# Shaping an antibody interface against ISG15

The target is the ubiquitin-like protein ISG15 from Diadema, or possibly one domain of it. The site spans a helical face rich in aspartate, a nearby arginine-bearing stretch, the edge of a strand and parts of both tails.

Target sequence: MSSNKKHPPGGNRGNEPDRKRPVPIRINNAGRTTTVDVDLGTSQDQFLDIVSDHLDIARRQMYLTFESKPLSGMASLADAGIKENGTVHVNMRLRGG

The binder is an antibody Fv, numbered sequentially along each chain. Its residues are marked VH or VL, and unmarked residues belong to the target.

Starting design: VH: QVQLVESGGGVVQPGRSLRLSCAASGFTFSSHYMHWVRQAPGKGLEWVAVMKLYKGKTDYVDSVKGRFTISRDNSKNTLYLQMNRLRAEDTAVYYCARSKKVYYEYDPFNSYYSIDVWGQGTTVTVSS VL: DIQMTQSPSSLSASVGDRVTITCRASQGIDDDLGWYQQKPGKAPKRLIYAADNLQSGVPSRFSGSGSGTEFTLTISSVQPEDFVTYYCLQSYDYRYTFGGGTKVEIK

Computed backbone of the complex, before any changes:
């Protein structure tokens, strides 16, 4: 599968930068729960990198869901309805090939 | 212009330490995954370590884990590799590398990382 | 870790020949494979990313193909400056791995 990709427009940039306020978000992976601290203005795409770093799982090997809806793209975590102590699930992608 | 410049290489005896530096310019250093890659004389390329973005997370090739420490100083746009308890097999040219997110045309929100910029390398020789 | 088996380890060619280099991954890696060129005494340079995307500024005689476990770099008409070493790199896992390299030599 080929890629000629351009970087999408930035995340939740409306006007001036908002004051960052990290909150704990629970990450459930195969029944085990850990926590990341993240500002809810963070884009869903960037959040995948944060979870990837935290779990040491490559971003290409998983996708995230909140309330059974996939998290992807430049909309924020707040736009997905995620609040402090919300639970995000890790789902492993099918093997490439 | 994007540039990575390594320094700190030299000749040392086994068991000693060295710290390598990589000065970065021309991009937002703090927002990029950074790597060290090495190449022993006459051999192929070997990935050594990554400096990740979240809370100082790192990873290493098994042969250096516990001996090498990758770190970054975002205020100086500098990546480091602290190499302790050096062995003869650590003899190599050490490259600093940046990986950059590549997005897919058919799915602009799906992406992966690929090394796109390398430094010129700095040579480490470990010999008695 | 994902092993990358690159072949051949060396090959001989004349200017104008078509050259093909292959890499095989020990597991599926989608298209998360890059091709790099390294001239003696120099740092590697990316030629191809995402298996088949040509890096800006790289001559169109270079092309990549493949997905999953089998990947190919092709030089359609090899030029004098192409007689150097090539590596594939997988970045599917967070622990990157290179193929063993292919030295392209003048016949």
């Amino acid at each position: 599968m080929s890629s000629n990709k351009k970087h999408p427009p930035g995340g939740n940039r409306g006007n001036e930068p908002d004051r960052k306020r990290p909150v704990p978000i629970r990450i459930n992976n195969a029944g085990r729960t850990t926590t990341v601290d993240v500002d809810l203005g963070t884009s869903q795409d960037q959040f995948l990198d944060i979870v990837s770093d935290h779990l040491d799982i490559a971003r290409r090997q998983m996708y995230l869901t909140f309330e059974s809806k996939p998290l992807s793209g430049m909309a924020s975590l707040a736009d997905a309805g995620i609040k402090e102590n919300g639970t995000v699930h890790v789902n492993m992608r099918l093997r490439g090939g | 212009q994007v540039q990575l410049v390594e320094s700190g290489g030299g000749v040392v005896q086994p068991g000693r330490s060295l710290r390598l530096s990589c000065a970065a310019s021309g991009f937002t250093f703090s927002s990029h995954y950074m790597h060290w890659v090495r190449q022993a004389p006459g051999k192929g390329l070997e990935w050594v370590a990554v400096m990740k973005l979240y809370k100082g997370k790192t990873d290493y090739v098994d042969s250096v884990k516990g001996r090498f420490t990758i770190s970054r100083d975002n205020s100086k746009n500098t990546l480091y590799l602290q190499m302790n308890r050096l062995r003869a097999e650590d003899t190599a040219v050490y490259y600093c590398a940046r990986s950059k997110k590549v997005y897919y045309e058919y799915d602009p929100f799906n992406s992966y990382y690929s090394i796109d910029v390398w430094g010129q390398g700095t040579t480490v020789t470990v010999s008695s | 870790d994902i092993q990358m088996t690159q072949s051949p380890s060396s090959l001989s060619a004349s200017v104008g020949d078509r050259v093909t280099i292959t890499c095989r991954a020990s597991q599926g890696i989608d298209d998360d494979l890059g091709w790099y060129q390294q001239k003696p005494g120099k740092a590697p340079k990316r030629l191809i990313y995402a298996a088949d995307n040509l890096q800006s500024g790289v001559p169109s005689r270079f092309s990549g193909s493949g997905s999953g476990t089998e990947f190919t770099l092709t030089i359609s008409s090899v030029q004098p400056e192409d007689f150097v070493t090539y590596y594939c790199l997988q970045s599917y896992d967070y622990r990157y791995t290179f193929g063993g390299g292919t030295k392209v030599e003048i016949k």

All structures here are predicted, and every binding verdict is computed from them rather than measured. Each mutant is built from the best design so far, the incumbent, and compared with it.

## CDR-H3 and its surroundings

Evaluate VH Y103Q + VH Y112D: better binder, worse binder, or equivalent?

Prediction: A far worse binder. In the starting design, VH Tyr103 hydrogen-bonds to Asp45 and VH Tyr112 rests against Arg60. The mutant cannot be placed reliably on the target, so its contacts are unknown. Losing aromatic surface may outweigh anything the new polar groups offer, but the blame cannot be divided between the mutations.

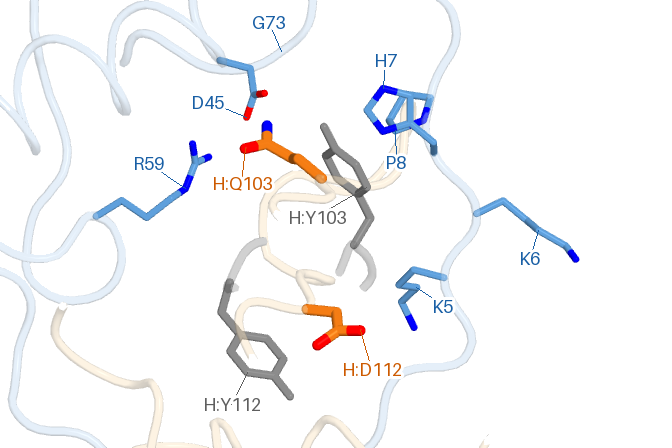
VH Y103Q + VH Y112D laid onto the earlier pose near Lys5, Asp45 and Arg59, with old side chains gray, new ones orange and target residues blue. Dashes in these pictures mark polar contacts in a single prediction; the discussion ignores those that don't recur across predictions.

Tighter or looser binding after VH E105D?

Prediction: Much looser. VH Glu105 lies against Lys5 in the N-terminal tail, whereas aspartate keeps no stable contact. The pose shifts, and VL Asp30 loses its salt bridge to Arg60. The charge is unchanged, so the shorter reach of aspartate may be the problem.

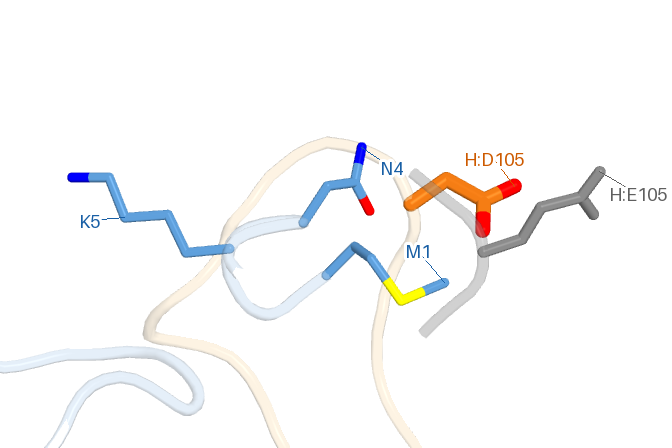
VH E105D beside Met1, Asn4 and Lys5.

Could you say whether VH D107S + VL D52K improves affinity?

Prediction: No, affinity drops sharply. Neither VH Asp107 nor VL Asp52 in CDR-L2 touches the target consistently, yet the mutant has no dependable pose. Direct contacts do not explain this. Altered loop shape or a more positive binder surface might.

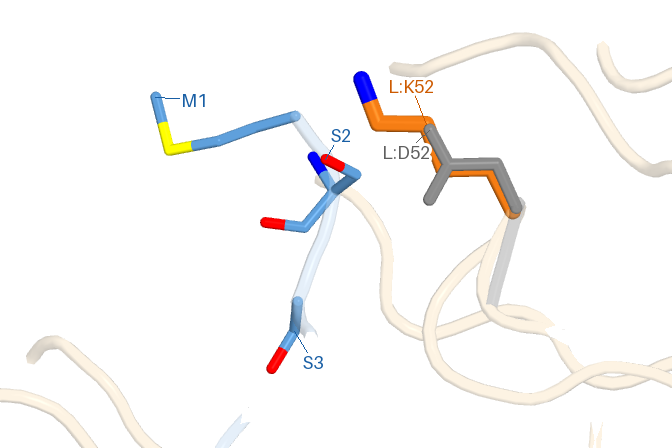
VL D52K laid onto the earlier pose near Met1, Ser2 and Ser3.

## CDR-H2 on the acidic helix

If the VH Y54P mutant were made, would it lose grip on the target?

Prediction: Yes, its grip would loosen greatly. VH Tyr54 nestles among Val36, Ile50, Asp53 and His54. Its side chain hydrogen-bonds to the backbone of Asp37, and its own backbone bonds to Asp53. Proline lacks both the phenol ring and a backbone NH, and it constrains the loop, which probably explains why no convincing pose emerges.

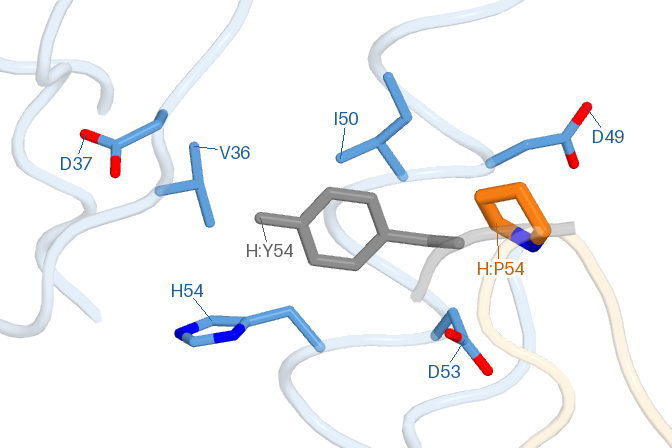
VH Y54P among Val36, Asp37, Ile50, Asp53 and His54.

Is the effect of VH K57E on affinity positive, negative, or null?

Prediction: Strongly negative. VH Lys57 leans on His54 and forms a salt bridge with Asp56. Glutamate would bring a negative charge to an already acidic patch, and repulsion is a likely reason the mutant finds no reliable placement.

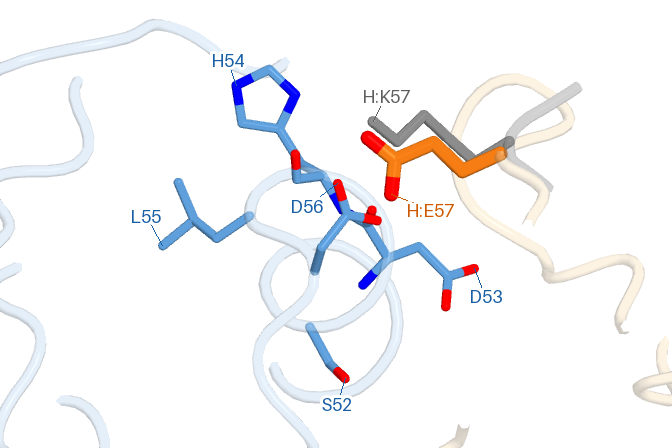
VH K57E laid onto the earlier pose near Asp53, His54 and Asp56.

## The VL loops and neighboring CDR-H3

Evaluate VL Y92V: does it bind better, worse, or about the same?

Prediction: Worse. VL Tyr92 in CDR-L3 covers Arg60 and Gln61, while valine only grazes Ala58. VH Lys57 gains hydrogen bonds to the backbone of Asp53 and His54, but these do not make up the difference. A small branched side chain seems unable to replace a broad ring against long polar residues.

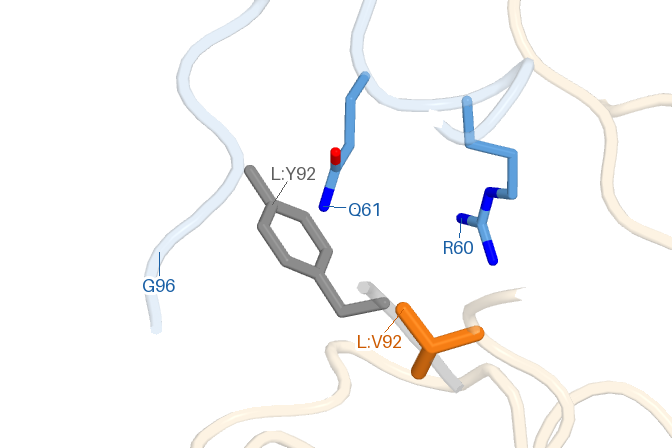
VL Y92V near Arg60, Gln61 and Gly96.

Is binding tighter or looser with VH E105Y + VL A50R?

Prediction: Looser. The binder adopts a different pose. VH Tyr105 gives up the glutamate's contact with Lys5, lying instead against Asp18 and Asp39 and bonding to the latter through its backbone. VL Ala50 had no lasting contact, whereas VL Arg50 hydrogen-bonds to the backbone of Arg19 at the price of bringing like charges together. Either mutation could drive the rearrangement.

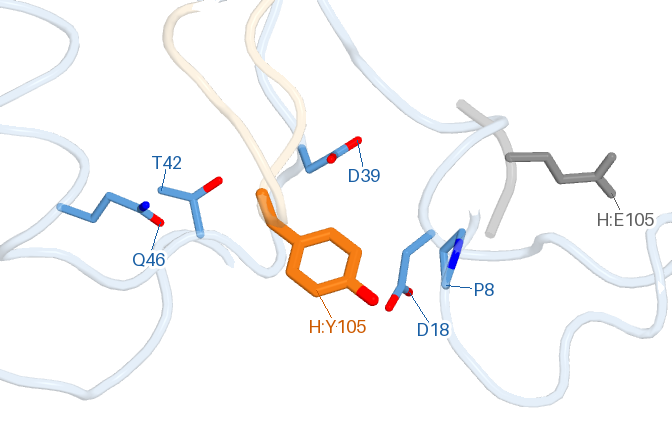
VH E105Y near Asp18 and Asp39, with the earlier binder laid onto the new pose.

Would you expect VL Y94F to improve affinity?

Prediction: Yes, affinity improves. VL Tyr94 in CDR-L3 contacts only Asp56. With a shift in pose, phenylalanine settles against Ser52, Asp56, Ile57 and Ala58. The tyrosine hydroxyl has no hydrogen-bond partner on the target, and removing it plausibly lets the ring sit closer without burying an unsatisfied polar group. This mutant becomes the incumbent.

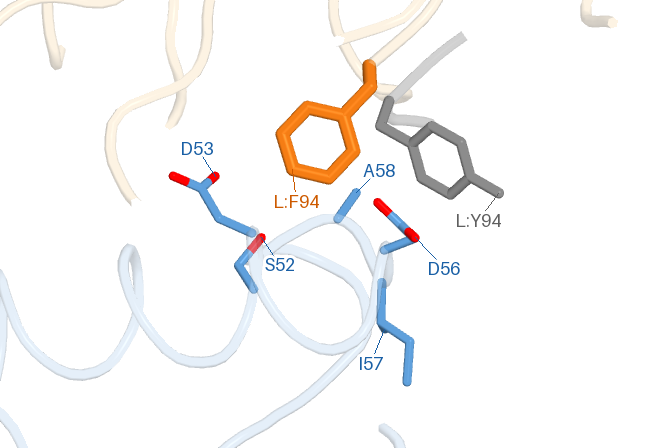
VL Y94F beside Ser52, Asp56, Ile57 and Ala58.

## VH side chains facing the charged helices

Would a VH Y103L mutant lose grip on the target?

Prediction: Yes, and by a wide margin. In the incumbent, VH Tyr103 both touches Asp45 and hydrogen-bonds to it. Leucine cannot make that bond and merely brushes Ser3, Lys5, Asp45, Asp49 and Arg59. As the pose moves, VH Phe109 leaves Ser72 and VH Tyr112 leaves Arg60. Together with the earlier glutamine mutant, this suggests a need for tyrosine's long reach and polar tip.

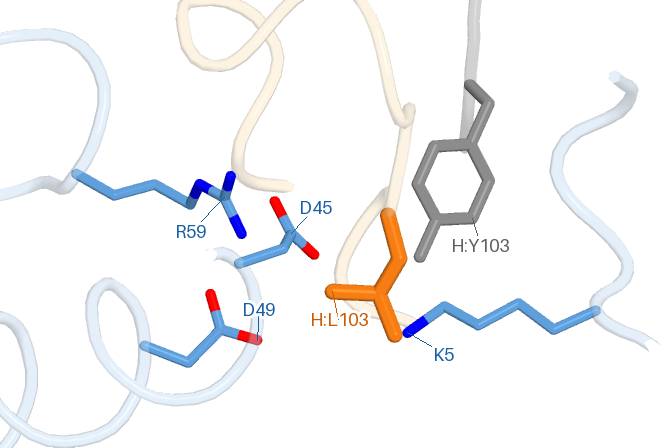
VH Y103L near Lys5, Asp45, Asp49 and Arg59, with the earlier binder laid onto the new pose.

Is the effect of VH K52H positive, negative, or null?

Prediction: Strongly negative for affinity. VH Lys52 in CDR-H2 lies along Asp53 and pairs its charge with Asp56. Histidine, shorter and mostly neutral, still touches Asp53 and hydrogen-bonds to it, but the salt bridge is gone.

The pose also moves. VH Lys57 gains a hydrogen bond to the Asp53 backbone, and the backbone of VL Tyr92 gains one to Arg60. However, VH Tyr54 loses its packing against Asp53, and both VH Tyr112 and VL Asp31 release Arg60. Lysine's particular length and charge may help position the whole Fv.

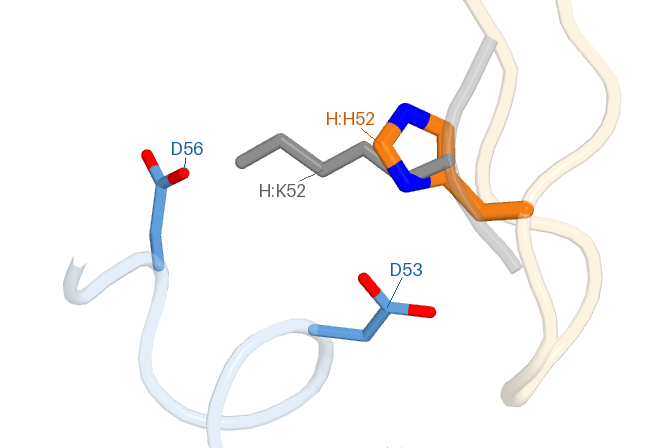
VH K52H beside Asp53 and Asp56.

Evaluate VH Y104W: better binder, worse binder, or equivalent?

Prediction: A far worse binder. In the incumbent, VH Tyr104 presses against Arg60 and hydrogen-bonds to it. Tryptophan holds no consistent contact with the target. Although indole often stacks well on arginine, it is bulkier and lacks the hydroxyl, and either difference could matter here.

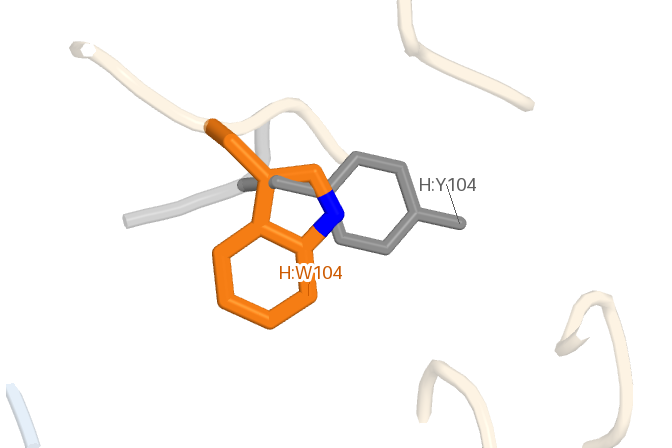
VH Y104W, with the earlier binder laid onto the new pose and no target residue near enough to draw.

Tighter or looser binding after VH K52R + VL F94Y?

Prediction: Much looser. VH Arg52 keeps the salt bridge to Asp56, adds one to Asp53 and hydrogen-bonds to that residue's backbone. The restored VL Tyr94, however, trades phenylalanine's broad contact for a glancing touch on Asp56.

In the shifted pose, VH Lys57 bonds to the Asp53 backbone, VH Lys101 meets Asp49 and VH Phe109 meets Arg93. Packing is lost between VH Tyr112 and Arg60, VH Tyr113 and Asp49, and VL Tyr92 and Gln61. Tyrosine is already known to compute as the weaker choice at VL 94, so arginine's own effect is unclear. Extra salt bridges evidently do not guarantee a better prediction.

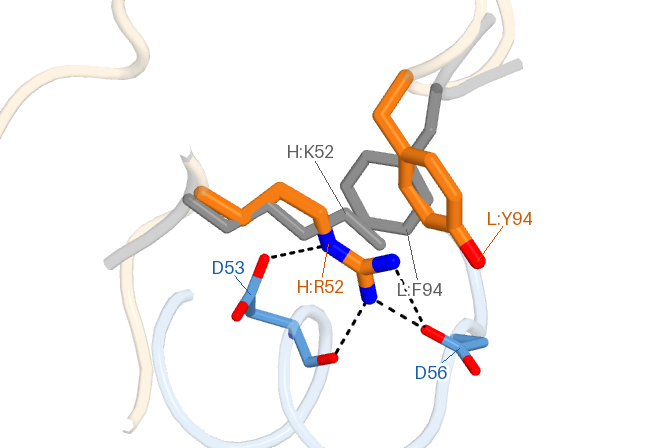
VL F94Y + VH K52R near Asp53 and Asp56, with the earlier binder laid onto the new pose.

## CDR-H3 and the VL loops around Arg60

Could you tell me whether VH F109S + VL D32S improves affinity?

Prediction: Yes, affinity improves. VH Phe109 rests on Ser72, whereas serine hydrogen-bonds to Arg93 in the C-terminal tail. In CDR-L1, VL Ser32 replaces the aspartate's packing and salt bridge with a hydrogen bond to Arg60.

The pose shifts so that the backbone of VH Asn110 bonds to Arg60, while VL Asp30 settles against Gly96 with a backbone-to-backbone hydrogen bond. VH Ser111 loses its bond to Arg59. Smaller side chains may let the loops approach more closely, though neither mutation can be credited alone. Both are carried forward, with VL Y94F, in the new incumbent.

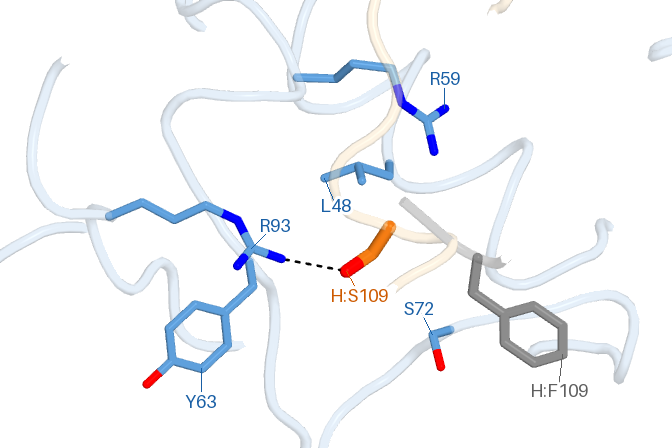
VH F109S near Arg59, Ser72 and Arg93, with the earlier binder laid onto the new pose.

If the VH Y106V mutant were made, would it lose grip?

Prediction: No, its grip would stay about the same. Neither tyrosine nor valine engages the target steadily from VH 106, which probably explains the tolerance. The incumbent stays.

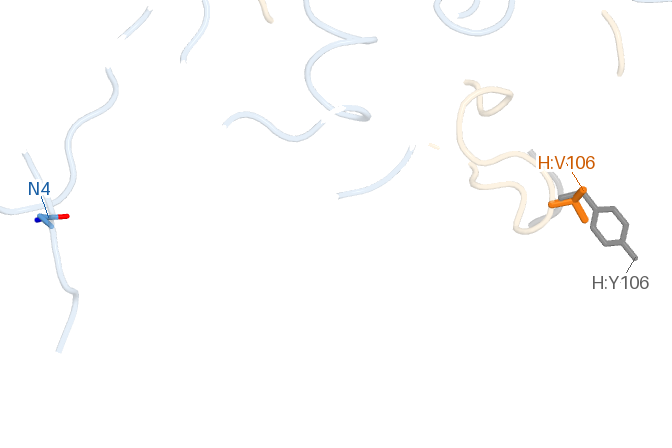
VH Y106V near Asn4.

Is the effect of VH Y112I + VL F94L on affinity positive, negative, or null?

Prediction: Negative. VH Ile112 still lies against Arg60, as tyrosine does. VL Leu94 only skims Asp53, abandoning the patch from Ser52 to Ala58. VH Ser111 regains its bond to Arg59, but the VH Asn110 backbone bond to Arg60 and the VL Asp30 contacts with Gly96 disappear. The contacts point toward the loss of the ring at VL 94, although isoleucine may contribute.

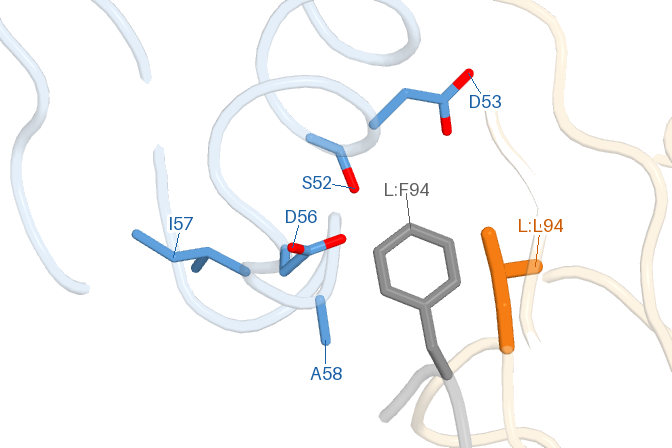
VL F94L near Ser52, Asp53, Asp56, Ile57 and Ala58.

Evaluate VH S111A + VH Y112F: better, worse, or equivalent?

Prediction: About equivalent in binding. VH Ser111 makes only slight contact with Arg59 and Arg60, and alanine bonds to Arg59 through its backbone. VH Phe112 preserves the packing on Arg60. The backbone of VH Pro108 also bonds to Arg59, and VL Asp30 moves against Arg60, with no net gain. Both hydroxyls appear dispensable in this combination, and the incumbent stays.

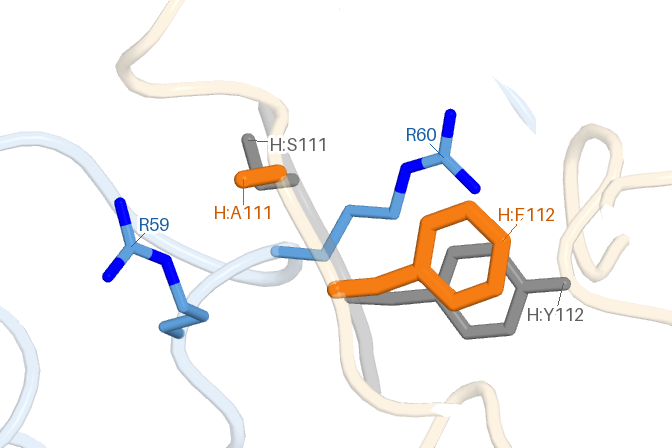
VH S111A + VH Y112F beside Arg59 and Arg60.

## The whole interface

The best design combines VH F109S + VL D32S + VL Y94F. Its interface is modelled with confidence, and it is predicted to bind far better than the starting design.

Final design: VH: QVQLVESGGGVVQPGRSLRLSCAASGFTFSSHYMHWVRQAPGKGLEWVAVMKLYKGKTDYVDSVKGRFTISRDNSKNTLYLQMNRLRAEDTAVYYCARSKKVYYEYDPSNSYYSIDVWGQGTTVTVSS VL: DIQMTQSPSSLSASVGDRVTITCRASQGIDDSLGWYQQKPGKAPKRLIYAADNLQSGVPSRFSGSGSGTEFTLTISSVQPEDFVTYYCLQSYDFRYTFGGGTKVEIK

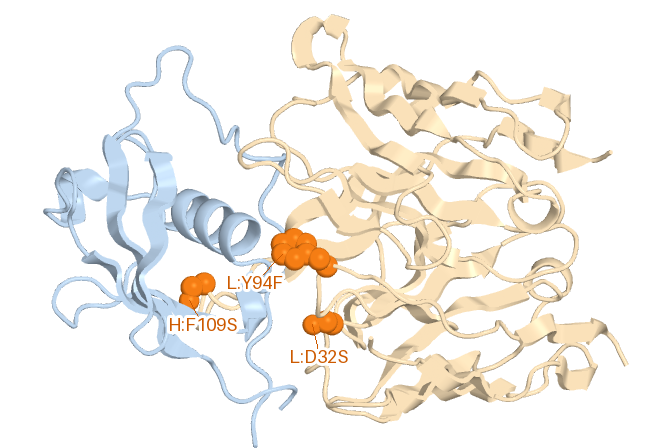
The final complex, with the target pale blue, the binder pale orange and side chains that differ from the start as orange spheres.

Along the acidic helix and adjoining loop, the predictions favor lysines at VH 52 and VH 57 facing Asp56, tyrosine at VH 54 against Val36 and Ile50, and tyrosine at VH 103 reaching Asp45. VH Tyr33, Lys55, Lys101 and Tyr113 also engage target aspartates, though no mutant tests them. At VL 94, the favored side chain is phenylalanine, a flat ring without a hydroxyl.

Around Arg60, the predictions favor tyrosines at VH 104 and VL 92 and either tyrosine or phenylalanine at VH 112, with VL Asp30 and VL Asp31 supplying negative charge. Serines at VH 109 and VL 32 are favored as a pair, alongside new contacts with the C-terminal tail.

The predictions argue against a negative charge at VH 57, proline at VH 54, histidine at VH 52, tryptophan at VH 104, a shortened VH Glu105, and aliphatic replacements for the rings at VH 103 and VL 92. Gaining a hydrogen bond or salt bridge is not enough when packing elsewhere is lost.